# Mutating a minibinder against a cytokinin phosphoribohydrolase

The target is cytokinin riboside 5'-monophosphate phosphoribohydrolase from Phycisphaerae, possibly a single domain of it.

Target sequence: MVPPLQRPAITVYCASARGINPDFLAAARIFGEALGESGMNLVYGGGGIGLMGELARSAQKSGAHVTGIITEQFLHLEQGWTGCDEMIVVDSMRERKRQLEDRGAGFAILAGGLGTWEEFFETFVGRVIGRHSKPIGLLNTNGFADPLWELVSHGVDHGFVRSAARELMWMESDPHTLAKRLHTAMTTTVVETHDPKIFLPMHGPQG

Starting binder: SLIEAIEELIKIRKDDPEIAKQLEHFLESVKKNEGDSISDEKVIDYILQLYFFFEDIQDDLVEVLEKHLN

In silico complex, binder last:
């Protein structure tokens, strides 16, 4: 078994909301368990409440090293999880997003709102333009991610998004299936990270 | 102003002591770290911090910002 600090780290984007359908909270807890059992460590936004808190506590309980990335201002206010194995303090939301993206070898997107979707699209665009080649997966609890998947597909249908870009993101309903799929991709992928052809946003000639 | 918006947010949530206390500490931190004026970029960053870290207050935050920006 790989020691926790040598395990690949996955970045997870999700909400901190508490007063929502408990299925989303349960899915975050189960995904935390699954990523820990699959041999991954966790990088996340440092929060201790809502989906973030459920995710982080269950991941650590299941063997993951948990790194939180939080702003200096919110660290002082964070009622959340001071039990993180490491907390990285940054001075802006822009730097927090950069650290979240850089430190993971892959990305999982759980239920969330505008901030979660912003993080997803920034990461997805980065994959499309070749800034990174890290796997990206959506956890589709109760069909929550269906509209997001359909939005990307809609862009493909109307020629605003290349069809190849849609293949750079995955969607799974089962937390364990998603965790295993991401872990496999993070540990067996030797894909070129700098293929500029993925970067073409239109129907450009391929030859 | 951002300071005025946070002060109003604290008033709105005064009957929830834990939320009010967290907002007061946030406000104090902002005042301590910033000089006479806060740049537009930094104001936006603080608003984003409030929006994403305090999801329980998002609707109140938007309402208060509308009052102080419109």
């Amino acid at each position: 078994m790989v020691p926790p600090l040598q395990r690949p780290a996955i970045t997870v984007y999700c909400a901190s909301a508490r007063g929502i359908n408990p299925d989303f909270l349960a899915a975050a807890r189960i995904f935390g368990e699954a990523l820990g059992e699959s041999g991954m460590n966790l990088v996340y936004g440092g929060g201790g409440i809502g989906l973030m808190g459920e995710l982080a506590r269950s991941a650590q309980k299941s063997g993951a090293h948990v790194t939180g990335i939080i702003t200096e201002q919110f660290l002082h206010l964070e009622q959340g999880w001071t039990g993180c194995d490491e907390m990285i303090v940054v001075d802006s939301m822009r730097e927090r997003k950069r650290q979240l993206e850089d430190r993971g070898a892959g990305f999982a997107i759980l239920a969330g709102g505008l901030g979660t979707w912003e993080e997803f699209f920034e990461t997805f665009v980065g994959r499309v333009i070749g800034r990174h080649s890290k796997p990206i997966g959506l956890l589709n609890t109760n069909g929550f991610a269906d509209p997001l998947w359909e939005l990307v597909s809609h862009g493909v249908d109307h020629g605003f998004v290349r069809s190849a870009a849609r293949e750079l993101m995955w969607m799974e309903s089962d937390p364990h299936t998603l965790a295993k799929r991401l872990h496999t991709a993070m540990t067996t992928t030797v894909v070129e990270t700098h293929d500029p052809k993925i970067f073409l946003p239109m129907h450009g000639p391929q030859g | 102003s951002l300071i005025e918006a946070i002060e109003e947010l604290i008033k709105i949530r005064k009957d929830d002591p834990e939320i009010a206390k967290q907002l007061e500490h946030f406000l104090e931190s902002v005042k301590k770290n910033e000089g006479d004026s806060i740049s537009d970029e930094k104001v936006i960053d603080y608003i984003l911090q409030l929006y994403f870290f305090f999801e329980d207050i998002q609707d109140d935050l938007v309402e208060v910002l509308e009052k102080h920006l419109n």

All structures and changes in binding here are computed, not measured.

## 1. Gln49Gly and Tyr51Phe

In binder helix 3, Gln49 hydrogen-bonds to target Thr71 and packs against Met93, while Tyr51 grazes target Leu114. Predicted binding after these mutations improves, and the mutant becomes the incumbent.

Gly49 only brushes target Phe74 and Met93, and Phe51 makes no lasting contact. Binder Ser29 now packs against target Gln73. Removing the glutamine may let the helix settle closer, though neither mutation is tested alone.

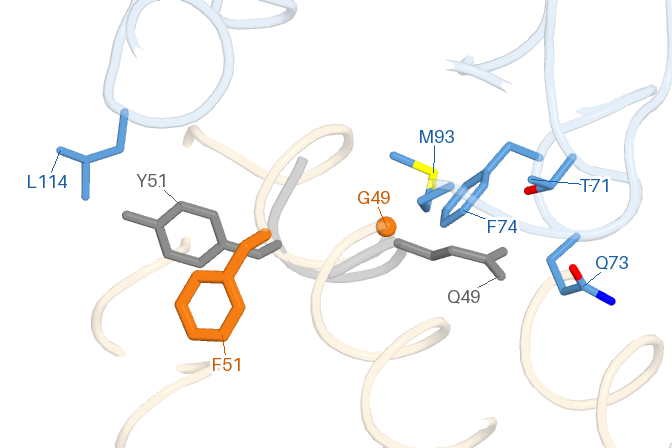
Gln49Gly and Tyr51Phe near target Thr71, Met93 and Leu114, with old side chains gray, new ones orange and target residues blue. The close-ups each come from a single predicted structure, whose polar contacts are dashed; the discussion ignores those that don't recur across predictions.

## 2. Lys14Glu and Gly49Met

Binder loop residue Lys14 has no stable contact, and Gly49 lies lightly against target Phe74 and Met93. Predicted affinity is severely compromised, so the incumbent stays.

The mutant cannot be placed reliably on the target. Crowding by methionine is plausible, but the charge reversal may contribute.

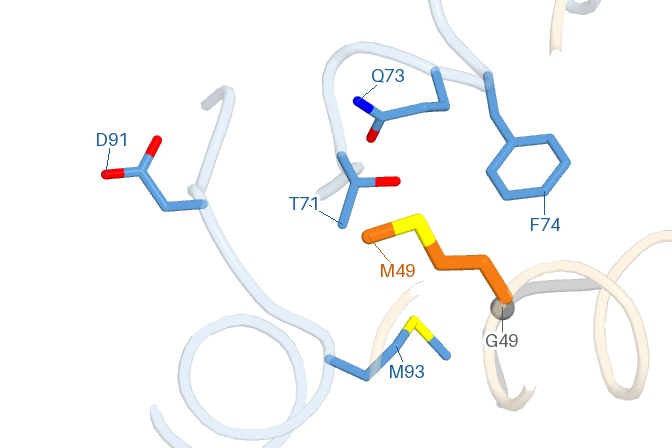
Gly49Met with target Thr71, Phe74 and Met93.

## 3. Phe53Tyr

Phe53, in binder helix 3, nestles among target Met52, Ile70, Phe74, Met93 and Arg96. Against the incumbent, the mutant is predicted to be about equivalent, and it is not kept.

Tyr53 retains much of the packing, loses target Met52, and hydrogen-bonds to Arg96 and the Gly45 backbone. These bonds may only repay the cost of burying a hydroxyl.

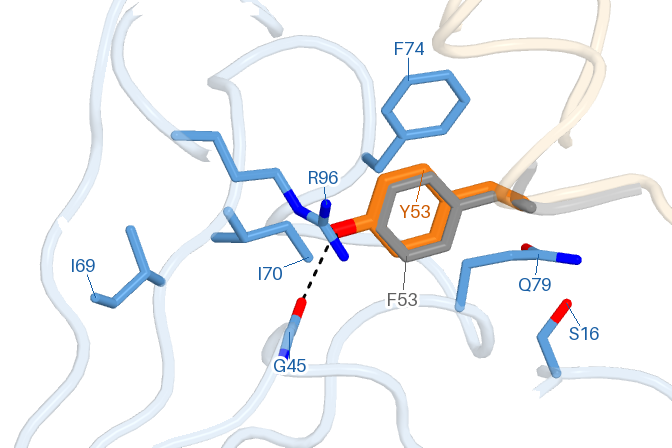
Phe53Tyr with target Gly45, Ile70, Phe74 and Arg96.

## 4. Gly49Tyr

Binder Gly49 just reaches target Phe74 and Met93. With tyrosine here, the complex is expected to be far less stable, and glycine stays.

No reliable bound arrangement emerges. This mutation stands alone and, together with the methionine mutant, suggests little room for bulk at position 49.

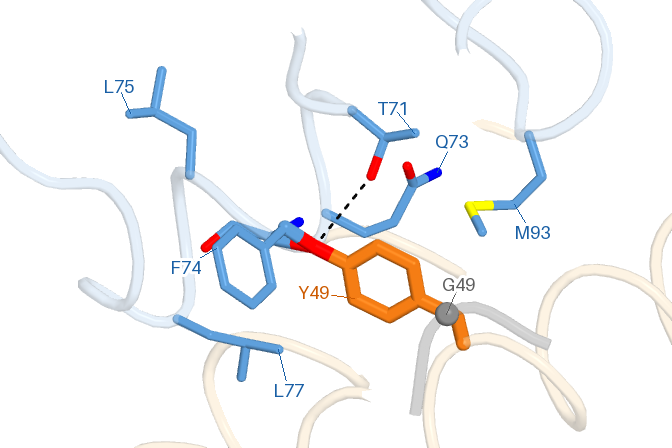
Gly49Tyr with target Thr71, Phe74 and Met93.

## 5. Ile19Ala and Tyr46Phe

Ile19, in binder helix 2, skims target Arg18, while Tyr46 in helix 3 rests on target Gln73. The pair weakens predicted binding and is dropped.

The binder's placement is uncertain, so contacts offer no explanation. The lost isoleucine bulk or the lost hydroxyl could be responsible.

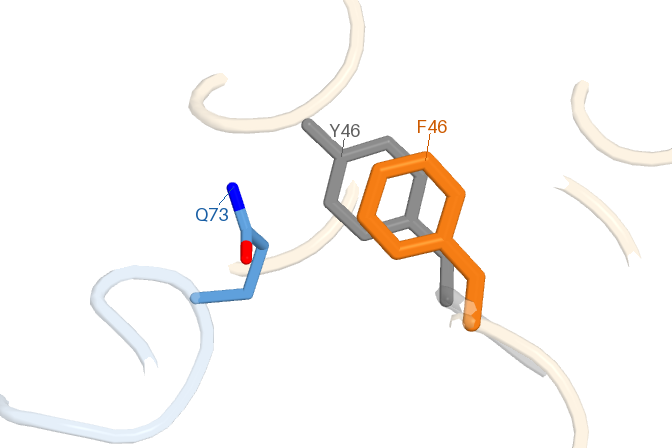
Tyr46Phe beside target Gln73.

## 6. Gln22Glu, Phe53His and Asp56Ser

Binder Gln22, in helix 2, grazes target Leu77 and Glu78, and Phe53 fills its largely hydrophobic pocket. Binder loop residue Asp56 forms a salt bridge with target Arg18 and hydrogen-bonds to the Arg18 and Gly19 backbone. Predicted binding is greatly reduced, and the incumbent holds.

No convincing complex is modelled. Each mutation has a possible cost: an acid near target Glu78, a polar ring in the pocket, or a missing salt bridge.

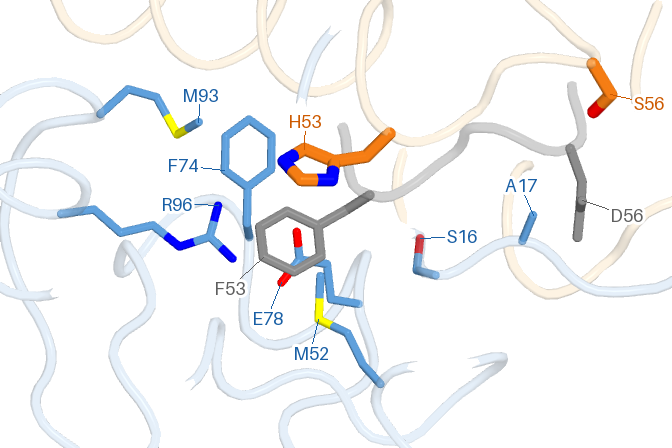
Phe53His and Asp56Ser with target Ala17, Met52, Phe74 and Met93.

## 7. Leu48Glu and Phe52Asn

In binder helix 3, Leu48 brushes target Met93. Phe52 packs against target Met93, Arg96 and Gly115, and its backbone hydrogen-bonds to Ser16. Predicted affinity improves, making this the incumbent.

Glu48 packs against target Met93 and forms a salt bridge with Lys97, despite the like charge of nearby Glu118. Asn52 keeps the Ser16 and Met93 contacts. The salt bridge may help, as may a polar residue among charged neighbors, but their shares cannot be separated.

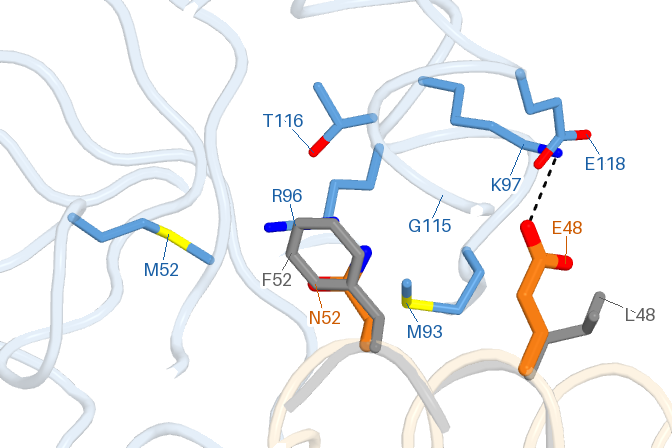
Leu48Glu and Phe52Asn with target Met93, Arg96, Lys97 and Glu118.

## 8. Gln22Met

Binder Gln22 now lies against target Leu77 and hydrogen-bonds to Gln79. The mutant is predicted to bind far more strongly than the incumbent, and replaces it.

Met22 packs against target Ile49 instead. Binder Glu18 also reaches Ile49, while binder Asp16 forms a salt bridge with target Arg18 and binder Ile19 packs against that arginine. Binder His25 leaves target Leu77, and binder Glu41 loses its salt bridge to target Arg94. A flexible hydrophobic side chain seems to reseat helix 2, gaining more than it gives up.

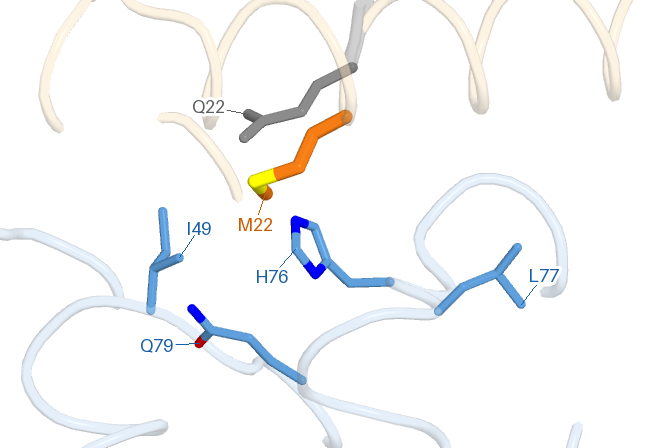
Gln22Met with target Ile49, Leu77 and Gln79.

## 9. Met22Gln and Asn52Phe

Binder Met22 rests on target Ile49, while Asn52 contacts target Ser16 and Met93 and, in this incumbent, hydrogen-bonds to Arg96. With both reverted, the complex is expected to be much less stable, so neither change is kept.

Gln22 returns to target Gln79, and Phe52 packs against target Met52, Met93, Arg96 and Gly115. Binder Asp16, Glu18 and Ile19 lose their new contacts. Undoing Met22 probably explains much of the decline.

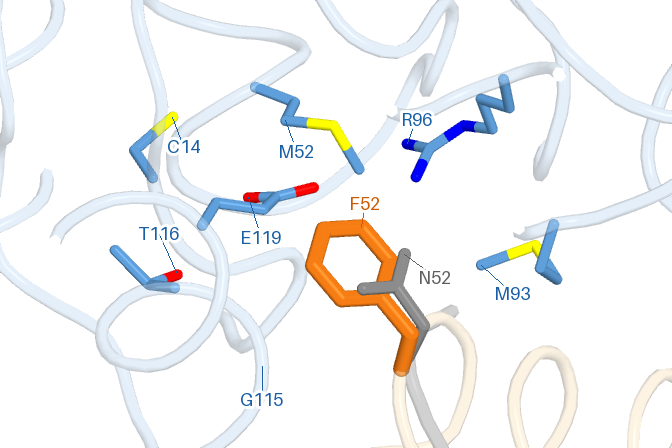
Asn52Phe with target Met52, Met93, Arg96 and Gly115.

## 10. Glu18Thr, Lys21Glu and Asn52Arg

In binder helix 2, Glu18 pairs with target Arg18 and touches Ile49, while Lys21 has no stable partner. Binder Asn52 contacts target Ser16, Met93 and Arg96. These mutations strengthen predicted binding and are all carried forward.

Thr18 gives up the salt bridge, and Glu21 packs against target His76. Arg52 keeps the Ser16 and Met93 contacts, forms a salt bridge with target Glu119, and hydrogen-bonds to Thr116 and the Cys14 backbone. Its reach to these polar partners may outweigh repulsion from target Arg96, although its effect is not isolated.

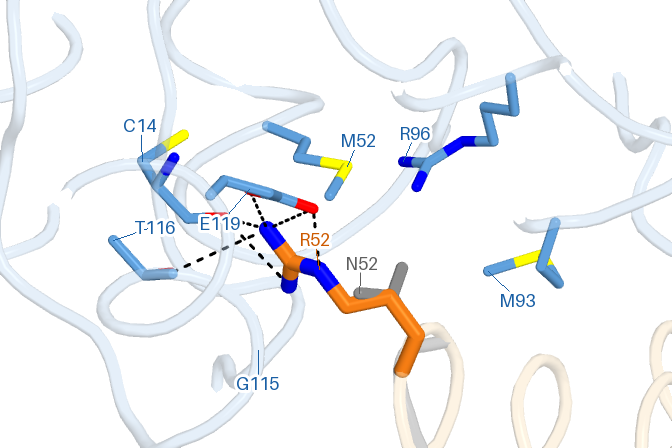
Asn52Arg with target Cys14, Arg96, Thr116 and Glu119.

## 11. Asp16Lys and Tyr46Met

Binder loop residue Asp16 pairs with target Arg18, and binder Tyr46 lies against target Gln73. Predicted binding falls sharply, and the incumbent remains.

Met46 still touches target Gln73, but Lys16 finds no partner. Binder Ile19 leaves target Arg18, and binder His25 leaves target Glu72 and Gln73. A positive charge near the arginine may displace helix 2, though losing the aromatic ring could also matter.

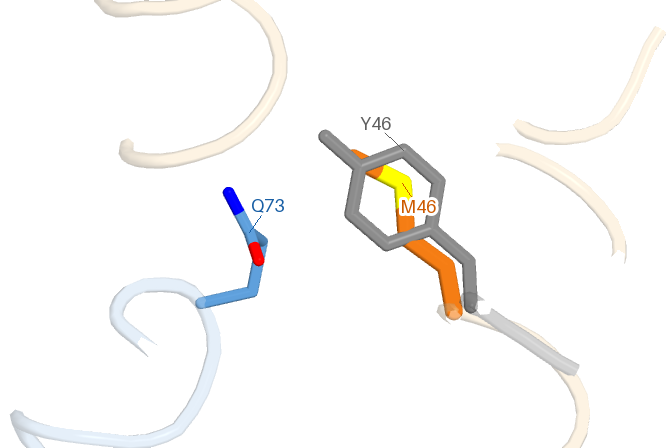
Tyr46Met beside target Gln73.

## 12. Glu55Phe

Binder loop residue Glu55 lies along target Ala15, Ser16 and Ala17, hydrogen-bonding to Ser16 and the backbone there. Predicted affinity is badly compromised, and the mutant is set aside.

Phe55 touches only target Ala17, and binder Asp16 and Ile19 disengage from target Arg18. A ring cannot replace the carboxylate's hydrogen bonds, which likely anchor this loop.

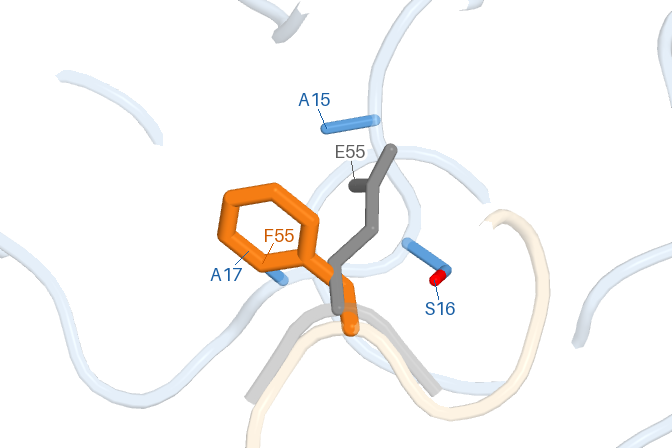
Glu55Phe with target Ala15, Ser16 and Ala17.

## 13. Asp56Tyr

Binder Asp56 forms a salt bridge with target Arg18, touches Ala17, and hydrogen-bonds to the Arg18 and Gly19 backbone. The mutant is predicted to bind far more weakly than the incumbent, which stays.

Tyr56 packs against target Arg18 and Ile49 without those polar bonds, and binder Asp16 and Ile19 again lose the arginine. Packing appears a poor substitute for a compact acid here.

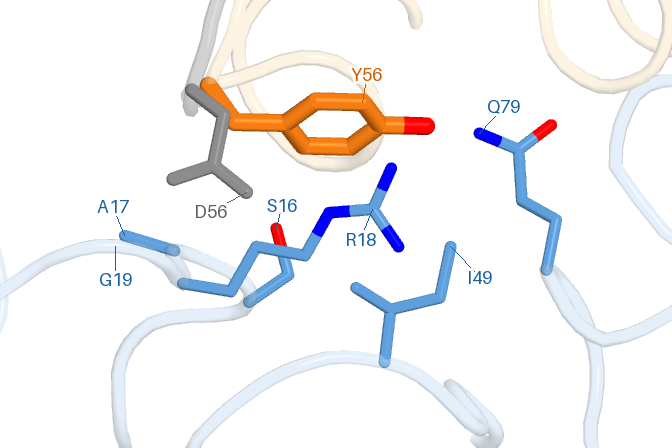
Asp56Tyr with target Arg18, Gly19 and Ile49.

## 14. Met22Gln and Arg52Phe

Binder Met22 packs against target Ile49 and His76, while Arg52 bonds to target Cys14, Thr116 and Glu119. With these mutations, the modelled complex is far less stable, and both are discarded.

Gln22 shifts to target Gln79, and binder Asp16 and Ile19 lose target Arg18. Phe52 packs against target Met52 and Met93 but cannot make arginine's side-chain bonds. Both losses probably contribute.

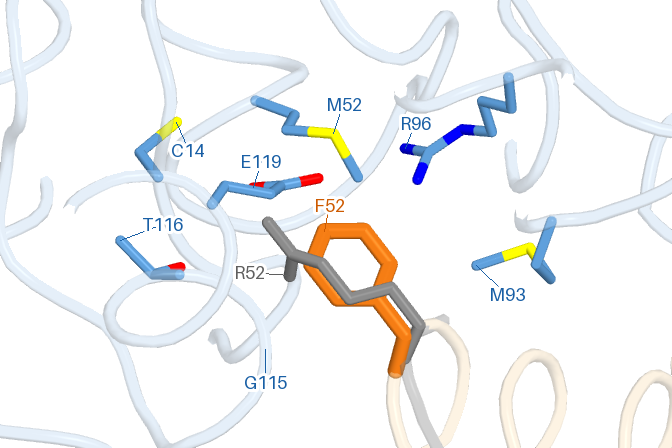
Arg52Phe with target Met52, Met93, Thr116 and Glu119.

## 15. Glu21Thr and Arg52Met

Binder Glu21 touches target His76, and Arg52 reaches target Cys14, Thr116 and Glu119. The pair weakens predicted binding and is not kept.

Thr21 has no lasting contact. The new methionine packs against target Met52, Met93 and Gly115 but lacks arginine's polar bonds. This suggests that length alone is insufficient, though the lost His76 contact may share the cost.

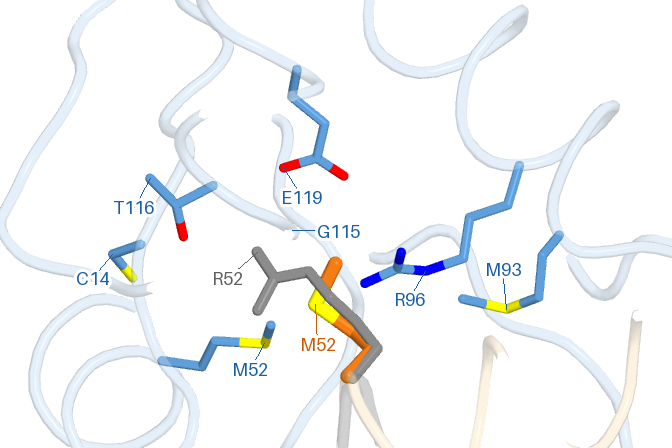
Arg52Met with target Met52, Met93, Gly115 and Glu119.

## What the predictions favor

The best design is mutant 10, carrying Glu18Thr, Lys21Glu, Gln22Met, Leu48Glu, Gln49Gly, Tyr51Phe and Phe52Arg relative to the start. It is predicted to bind far better than the starting binder, with a confidently modelled interface.

Final binder: SLIEAIEELIKIRKDDPTIAEMLEHFLESVKKNEGDSISDEKVIDYIEGLFRFFEDIQDDLVEVLEKHLN

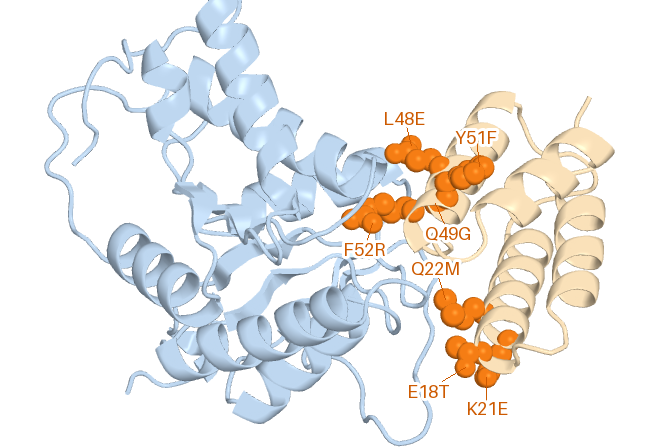
The final complex, with the target pale blue, the binder pale orange and changed side chains as orange spheres.

Around target Arg18, the predictions favor acids on the binder's loops: Asp16 and Asp56 for the arginine, and Glu55 for the neighboring Ser16 and Ala17. In binder helix 2, they favor hydrophobic Met22 against target Ile49, with Ile19 against Arg18.

In binder helix 3, they favor phenylalanine or tyrosine at 53 for the pocket by target Phe74 and Met93, and glycine at 49. Glu48 facing target Lys97 and Arg52 facing target Glu119 also appear suitable, though that evidence comes from combined mutations.

The changes to avoid are bulk at binder position 49, aromatic rings at 55 or 56, and glutamine at 22. With less certainty, the predictions also disfavor a positive charge at 16, replacing Tyr46, and a purely hydrophobic side chain at 52.